The target is a SixA phosphatase family protein from Geodermatophilaceae: MPTLILLRHAKTEPDAVDDWHRELTDRGRAQAHSIGARIAAIRDGARCTVMVSTALRAAQTWEEIAPALDPGVEVLELPSLYVFDERDVLRQIQERGGEAQTLVVIGHNPGISNLARLLIGEDLPDDGSVVKYGALRTCRAAALRVDGPWADLEEGRCTLRALLSPAVD

The starting design is an 81-residue minibinder: SKLEKLLERLDKKFPGDKLIAIAKQIIFNFLEDEDPTEENYEKLYKKVEKYVEEILAIKDPKEREKKMEELVMFLYHNVDV

Backbone model:
């Protein structure tokens, strides 16, 4: 069964010329570096595709993760991931997931969090610590087990495999 | 918070609206994840208050939905999500 990793970008500076150019803090870079090892463990050498928003903070998050996942990762830099609607994120996954055994999506709330909730559906854990009761914080990810091809991905087709957190806040 | 109460006014009047739900989620991220200064909180509050007052005054559903989209886009570009 393939794995989908829905990651929100890491912590950013409060001041930016505009939102598109908002940059990671030093703490954000440390978060992203540490989450890289968590992602690599889930991937476990599987064929991996990374879809990353072209917002600078998402691109920088990937920059810090990349050393943990190279070699052999396909990277798609997508302006179409700078969106708030989870169904637009879902469409990108359906169109581009291809033959990935691990698909990493680096994007934004609320779309990333709402997509995780949509894909898990009625089987969300009731423990109060997961996507069901709050949005993903910076540099947190939901790793989902996917039932079926990426092109057929829809509501309720996933189960929660793990919640990933950075080693530093 | 005052910010959450503003959006609750919209939610009560237009229950089940997706754009209002998105706005509430972005505000939740602002309050829980960014730990805003009092100055940044008040700056955002004043802008959101203006949007909420305008939305509540609009009678035409199409014009109202466009203003709700403007609120969501404003939040999306001004809150680190």
């Amino acid at each position: 069964m393939p794995t989908l990793i829905l990651l929100r970008h890491a912590k950013t500076e409060p001041d930016a010329v505009d939102d598109w150019h908002r940059e990671l803090t030093d703490r954000g870079r440390a978060q992203a570096h540490s989450i890289g090892a968590r992602i690599a463990a889930i991937r476990d050498g599987a064929r991996c595709t990374v879809m990353v928003s072209t917002a600078l903070r998402a691109a920088q998050t990937w920059e810090e993760i990349a050393p943990a996942l190279d070699p052999g990762v396909e990277v798609l830099e997508l302006p179409s991931l700078y969106v708030f609607d989870e169904r637009d994120v879902l469409r990108q996954i359906q169109e581009r997931g291809g033959e990935a055994q691990t698909l990493v999506v680096i994007g934004h709330n609320p779309g990333i969090s709402n997509l995780a909730r949509l894909l898990i559906g009625e089987d969300l854990p009731d423990d109060g610590s997961v996507v069901k009761y709050g949005a993903l914080r910076t540099c947190r990810a939901a790793a989902l087990r996917v039932d079926g091809p990426w092109a057929d991905l829809e509501e309720g087709r996933c189960t929660l495999r793990a919640l990933l957190s950075p080693a530093v806040d | 918070s005052k910010l959450e109460k503003l959006l609750e006014r919209l939610d009560k009047k237009f229950p089940g609206d997706k754009l209002i739900a998105i706005a509430k989620q972005i505000i939740f991220n602002f309050l829980e994840d960014e730990d805003p200064t009092e100055e940044n909180y008040e700056k955002l509050y004043k802008k959101v208050e203006k949007y909420v007052e305008e939305i509540l005054a609009i009678k035409d559903p199409k014009e109202r939905e466009k203003k709700m989209e403007e609120l969501v886009m404003f939040l999306y570009h001004n809150v680190d999500v």

The site consists mostly of loops. The target offers a hydrophobic stretch at Y82, V83 and F84, followed by acidic D85 and E86, with H108, N109 and P110 nearby and a basic cluster around R8, R22 and R57. The binder meets it with helix 2, helix 4 and its C-terminal tail. All structures and outcomes here are computed, not measured. Each step makes one swap in the reference, meaning the best design so far, and is compared with it.

## Step 1: K18F

K18F, in the binder's helix 2, comes out far behind the starting design in the prediction. The lysine forms salt bridges with target D85 and E86, although it also lies near target R87. The variant cannot be placed with confidence, plausibly because a neutral ring has no charge to offer those acids.

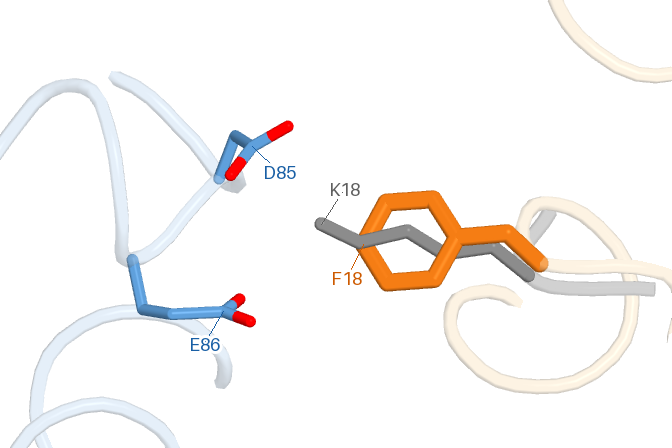
K18F is laid onto the earlier design's pose beside target D85 and E86, with the old side chain gray, the new one orange and target residues blue. Only one of the repeated predictions is pictured each time, with dashes for its possible hydrogen bonds; the discussion ignores those that don't recur across predictions.

## Step 2: V79P

The tail swap V79P is predicted to be strongly deleterious. The valine only grazes target D19, so its contacts do not explain why the variant has no reliable pose. Proline may restrict the backbone and misdirect binder D80 and V81.

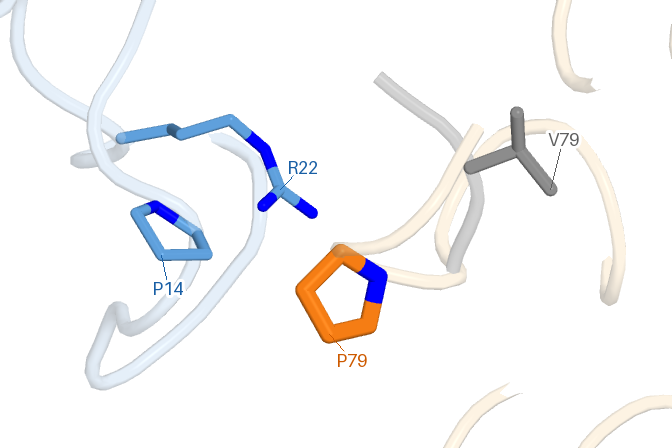
V79P is overlaid on the earlier design's pose, with target P14 and R22.

## Step 3: D80T

With D80T, the modelled interaction gets much weaker. This tail aspartate makes salt bridges with target R22 and R57 and a hydrogen bond to T12, while its backbone bonds to target R8. Threonine can hydrogen bond but carries no charge, which may be why no convincing complex emerges.

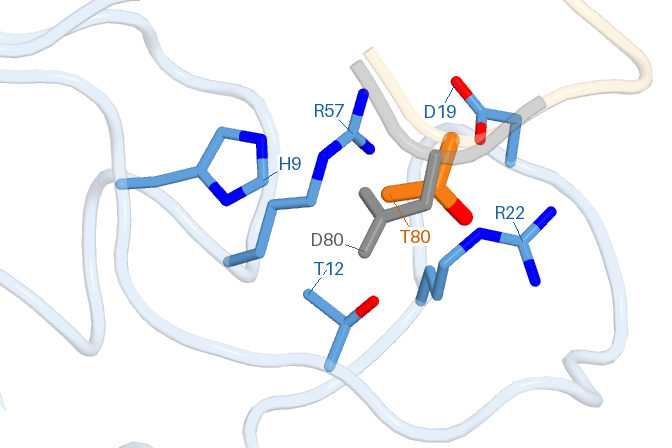
D80T is shown among target H9, T12, D19, R22 and R57.

## Step 4: I22F

In helix 2, I22F outperforms the reference in silico. The isoleucine rests against target F84 alone, whereas phenylalanine also reaches D85 and P110. Elsewhere, binder Y76 gains contact with target H108. The larger ring probably fills space that isoleucine leaves open, and this variant becomes the reference.

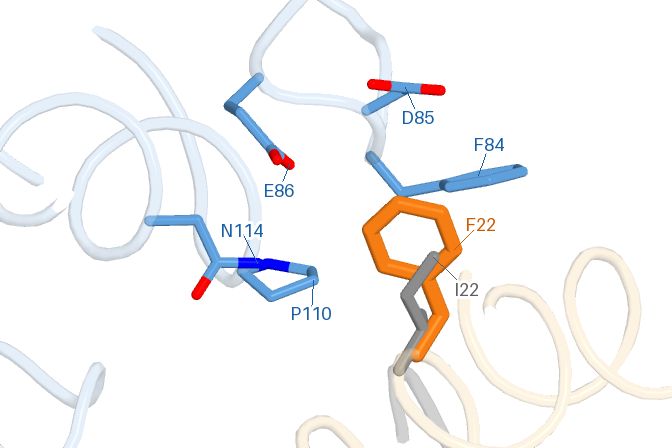
I22F is shown with target F84, D85, E86, P110 and N114.

## Step 5: D80Y

The predicted effect of D80Y is strongly negative. In the current reference, the aspartate pairs with target R57, hydrogen bonds to T12 and lies against R22. Tyrosine leaves the binder's placement uncertain, suggesting that a bulky neutral ring is a poor match for this basic pocket.

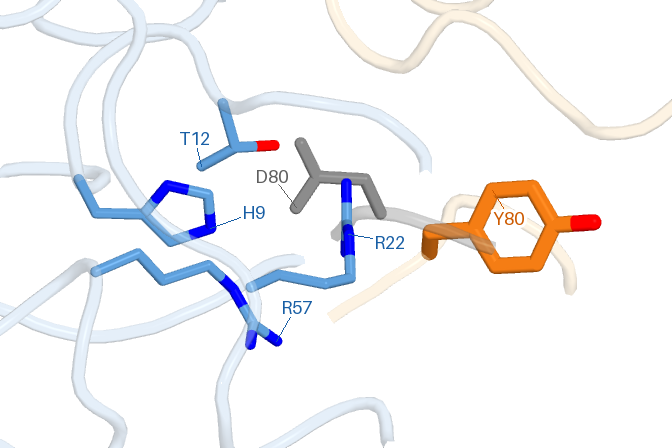
D80Y appears alongside target H9, T12, R22 and R57.

## Step 6: V81T

V81T, at the binder's C-terminus, underperforms in silico. The valine lies against target N109, and its backbone hydrogen bonds to target R8, H9 and the N109 backbone. Threonine keeps the bonds to R8 and N109 but loses the H9 bond and the packing. The side chains are similar in shape, so trading a methyl for a hydroxyl probably seats the tail less well.

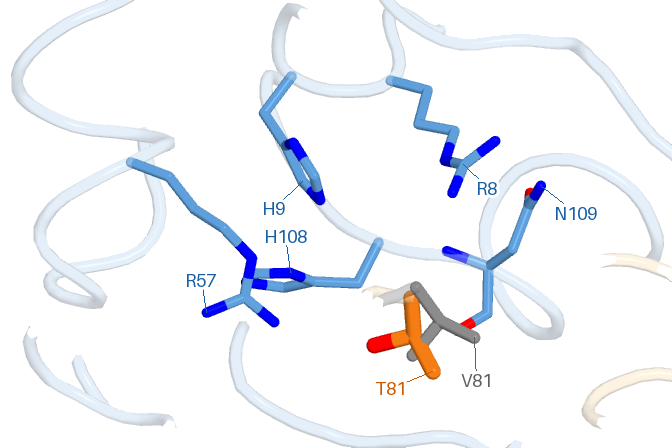
V81T is drawn with target R8, H9, R57, H108 and N109.

## Step 7: D80E

D80E falls far behind the reference in the prediction. The aspartate's contacts with target T12, R22 and R57 give way to a complex with no dependable geometry. Glutamate keeps the charge and adds just one methylene, so charge alone is not enough. Together with threonine and tyrosine, it suggests that the pocket needs a carboxylate at aspartate's reach.

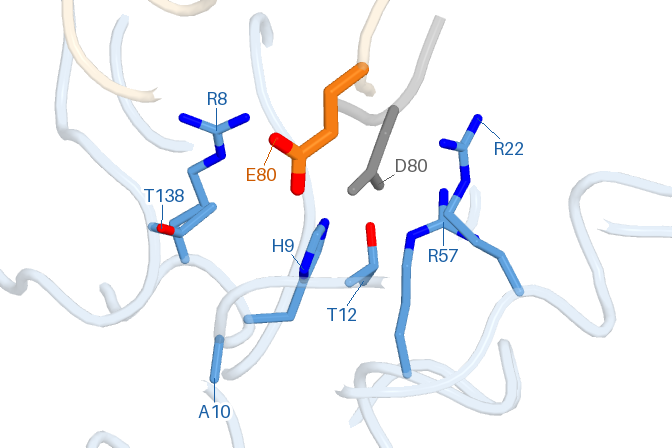
D80E is shown amid target R8, H9, T12, R22, R57 and neighbouring residues.

## Step 8: D33A

The helix 2 swap D33A makes the modelled interaction far weaker. The aspartate forms a salt bridge with target R8, which alanine cannot do, and the variant finds no trustworthy pose. That charge pair likely helps anchor the helix at the basic cluster.

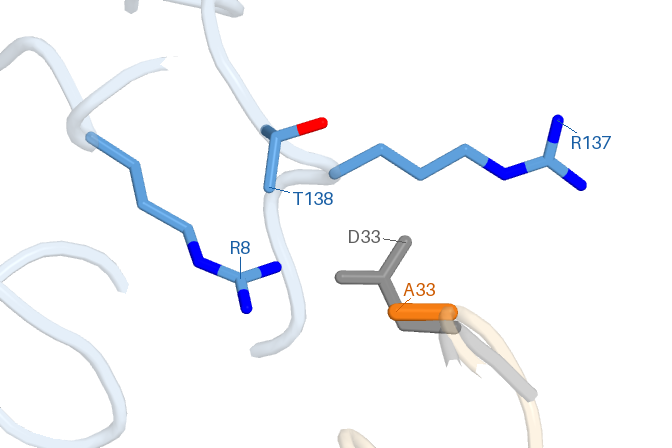
D33A is superimposed on the earlier design's pose, near target R8, R137 and T138.

## Step 9: K18R

K18R is predicted to be beneficial. In the reference, the lysine pairs only with target D85. Arginine bridges to both D85 and E86 and lies against target R87, despite their like charges. Its longer reach and broad guanidinium group seem to suit the adjacent acids. Binder F22 loses its contact with target P110, but the new reference carries K18R along with I22F.

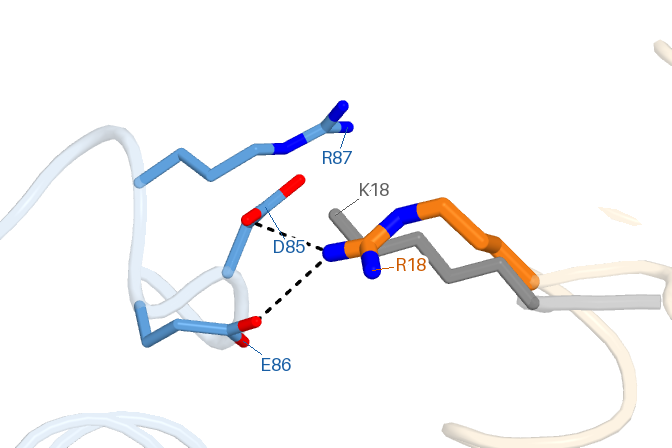
K18R is shown beside target D85, E86 and R87.

## Step 10: Y76F

Y76F, in helix 4, comes out ahead in the prediction. Both rings sit against target Y82, V83, F84 and H108, and the swap removes a hydrogen bond to the V83 backbone. The contacts alone do not explain the gain, though that bond may not repay the cost of stripping water from the hydroxyl. Y76F joins the reference.

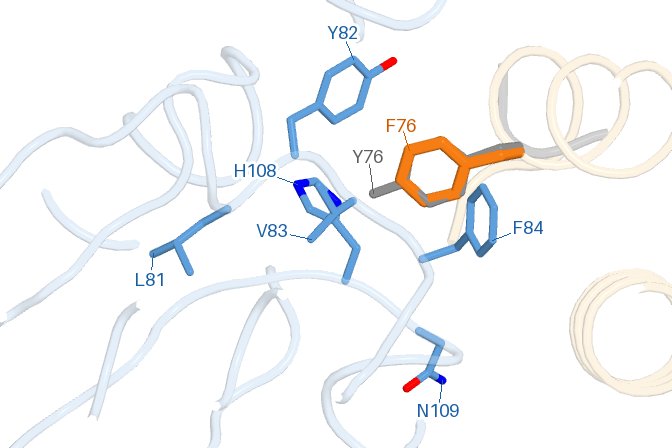
Y76F is drawn with target L81, Y82, V83, F84, H108 and N109.

## Step 11: F22I

The reversion F22I has a negative predicted effect. Isoleucine still touches target F84 but gives up the ring's contact with D85. This agrees with step 4 and suggests that the larger side chain remains useful even without reaching target P110, so the reference keeps F22.

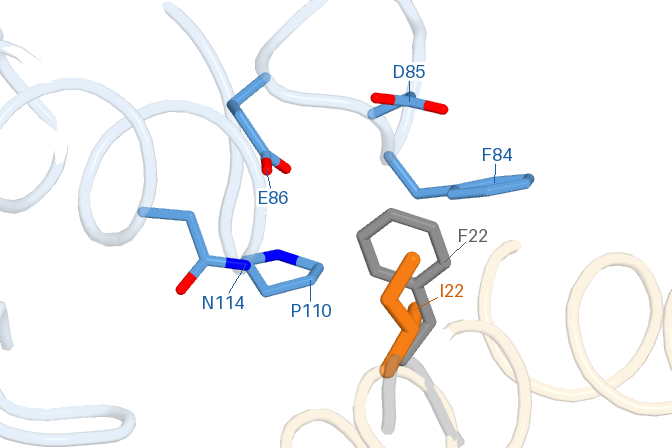
F22I appears with target F84, D85, E86, P110 and N114.

## Step 12: R18I

R18I underperforms by a wide margin in silico. The salt bridges to target D85 and E86 disappear, and isoleucine makes no lasting contact. The change also spreads: binder N29 and D80 lose hydrogen bonds to target N109 and T12, respectively, and binder H77 leaves target Y82. New salt bridges from binder E34 to target K11 and from binder D80 to target R8 do not compensate. As with K18F, the missing positive charge is the likely cause.

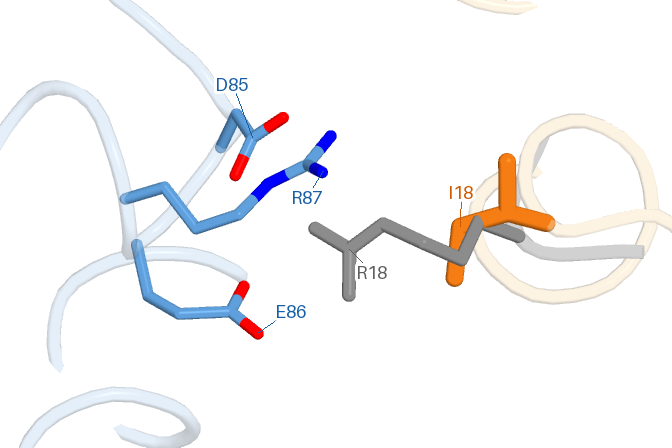
R18I is shown next to target D85, E86 and R87.

## Step 13: F76V

The modelled interaction weakens sharply with F76V. Where the ring spans target Y82, V83, F84 and H108, valine reaches only F84, and binder H77 also loses contact with target Y82. Valine appears too short to cover this patch.

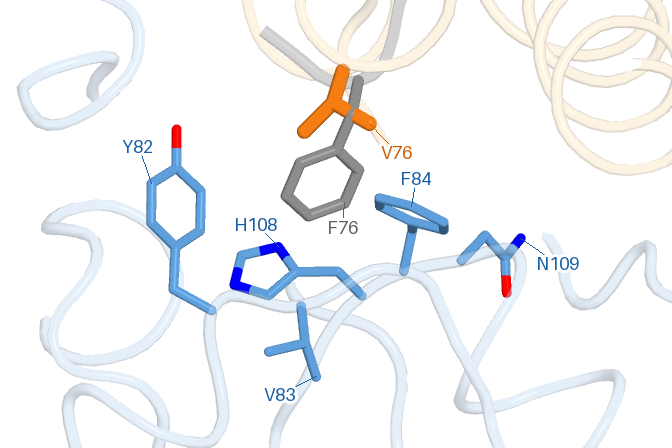
F76V is drawn with target Y82, V83, F84, H108 and N109.

## Step 14: F76T

F76T is predicted to be highly deleterious. The ring's broad packing shrinks to glancing contact with target D19 and F84. Threonine is about as small as valine and more polar, so it probably leaves the same hydrophobic surface uncovered.

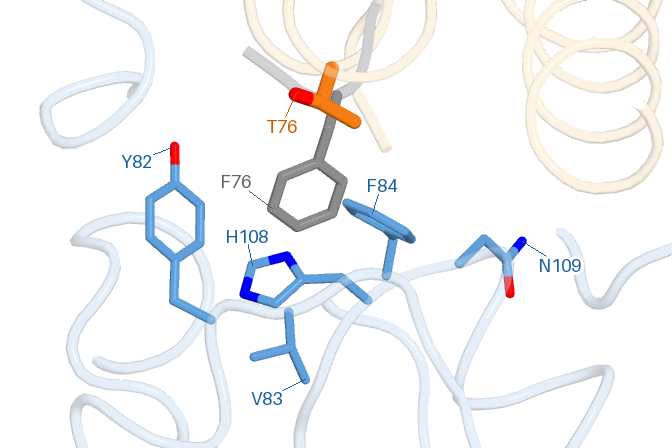
F76T appears beside target Y82, V83, F84, H108 and N109.

## Step 15: N29D

In helix 2, N29D is predicted to be roughly neutral. Both side chains hydrogen bond to target N109, but the bond to the target G134 backbone is lost, consistent with losing the amide donor. That bond may contribute little, or the basic surroundings may offset its loss. The reference keeps N29.

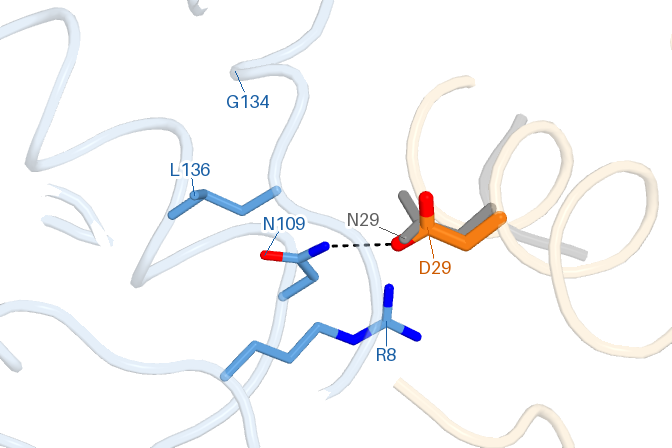
N29D is shown with target R8, N109, G134 and L136.

## Step 16: I26G

I26G lands far behind in the prediction. The isoleucine leans on target P110, and with glycine there is no clear binding arrangement. Glycine removes a hydrophobic side chain and may also destabilize helix 2, and this swap cannot separate those effects.

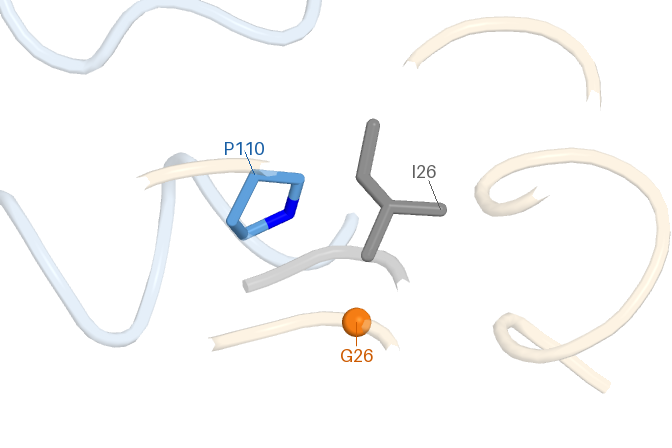
I26G is shown beside target P110.

## Step 17: F76L

For F76L, the predicted effect is large and negative. Leucine keeps contact with target F84 but loses Y82, V83 and H108. Binder F22 regains target P110 without rescuing the design. Since leucine, valine and threonine all fall short, the position seems to need a broad, flat ring as well as hydrophobicity.

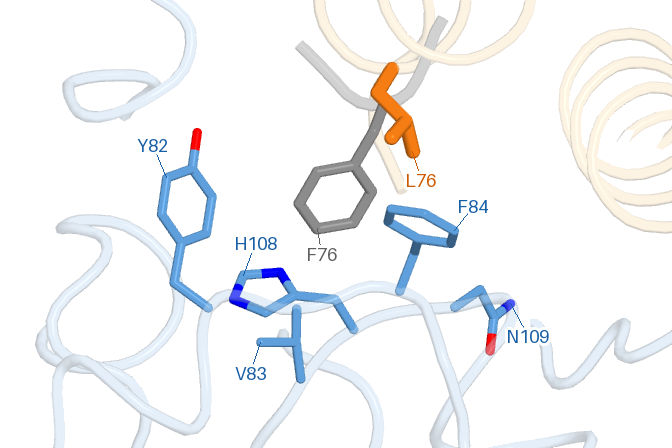
F76L is drawn among target Y82, V83, F84, H108 and N109.

## The resulting design

The best design carries K18R, I22F and Y76F, and comes out far ahead of the start in the prediction, with a confidently modelled interface.

Its sequence is: SKLEKLLERLDKKFPGDRLIAFAKQIIFNFLEDEDPTEENYEKLYKKVEKYVEEILAIKDPKEREKKMEELVMFLFHNVDV

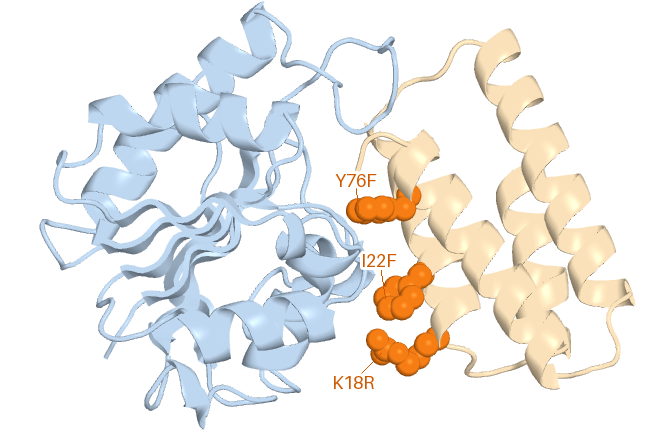
The whole final complex shows the target in pale blue and the binder in pale orange, with side chains that differ from the start as orange spheres.

## What this target wants

The predictions favor an aromatic core with complementary charges around it. Binder position 76 does best as phenylalanine against target Y82, V83, F84 and H108, with tyrosine second. At binder position 22, phenylalanine is preferred to isoleucine over target F84 and D85, and binder I26 is worth keeping against target P110.

Binder position 18 favors a positive charge, preferably arginine, facing target D85 and E86. On the basic side, the predictions favor binder D33, which pairs with target R8 and R137 in the final design, and specifically aspartate at binder position 80, by target T12, R22 and R57. Valine suits the binder's C-terminus better than threonine, while its position 29 accepts asparagine or aspartate.

The binder swaps to avoid, going by these predictions, are hydrophobic residues at 18, glycine at 26, alanine at 33, smaller nonaromatic side chains at 76, proline at 79, and replacements for D80, even one as similar as glutamate.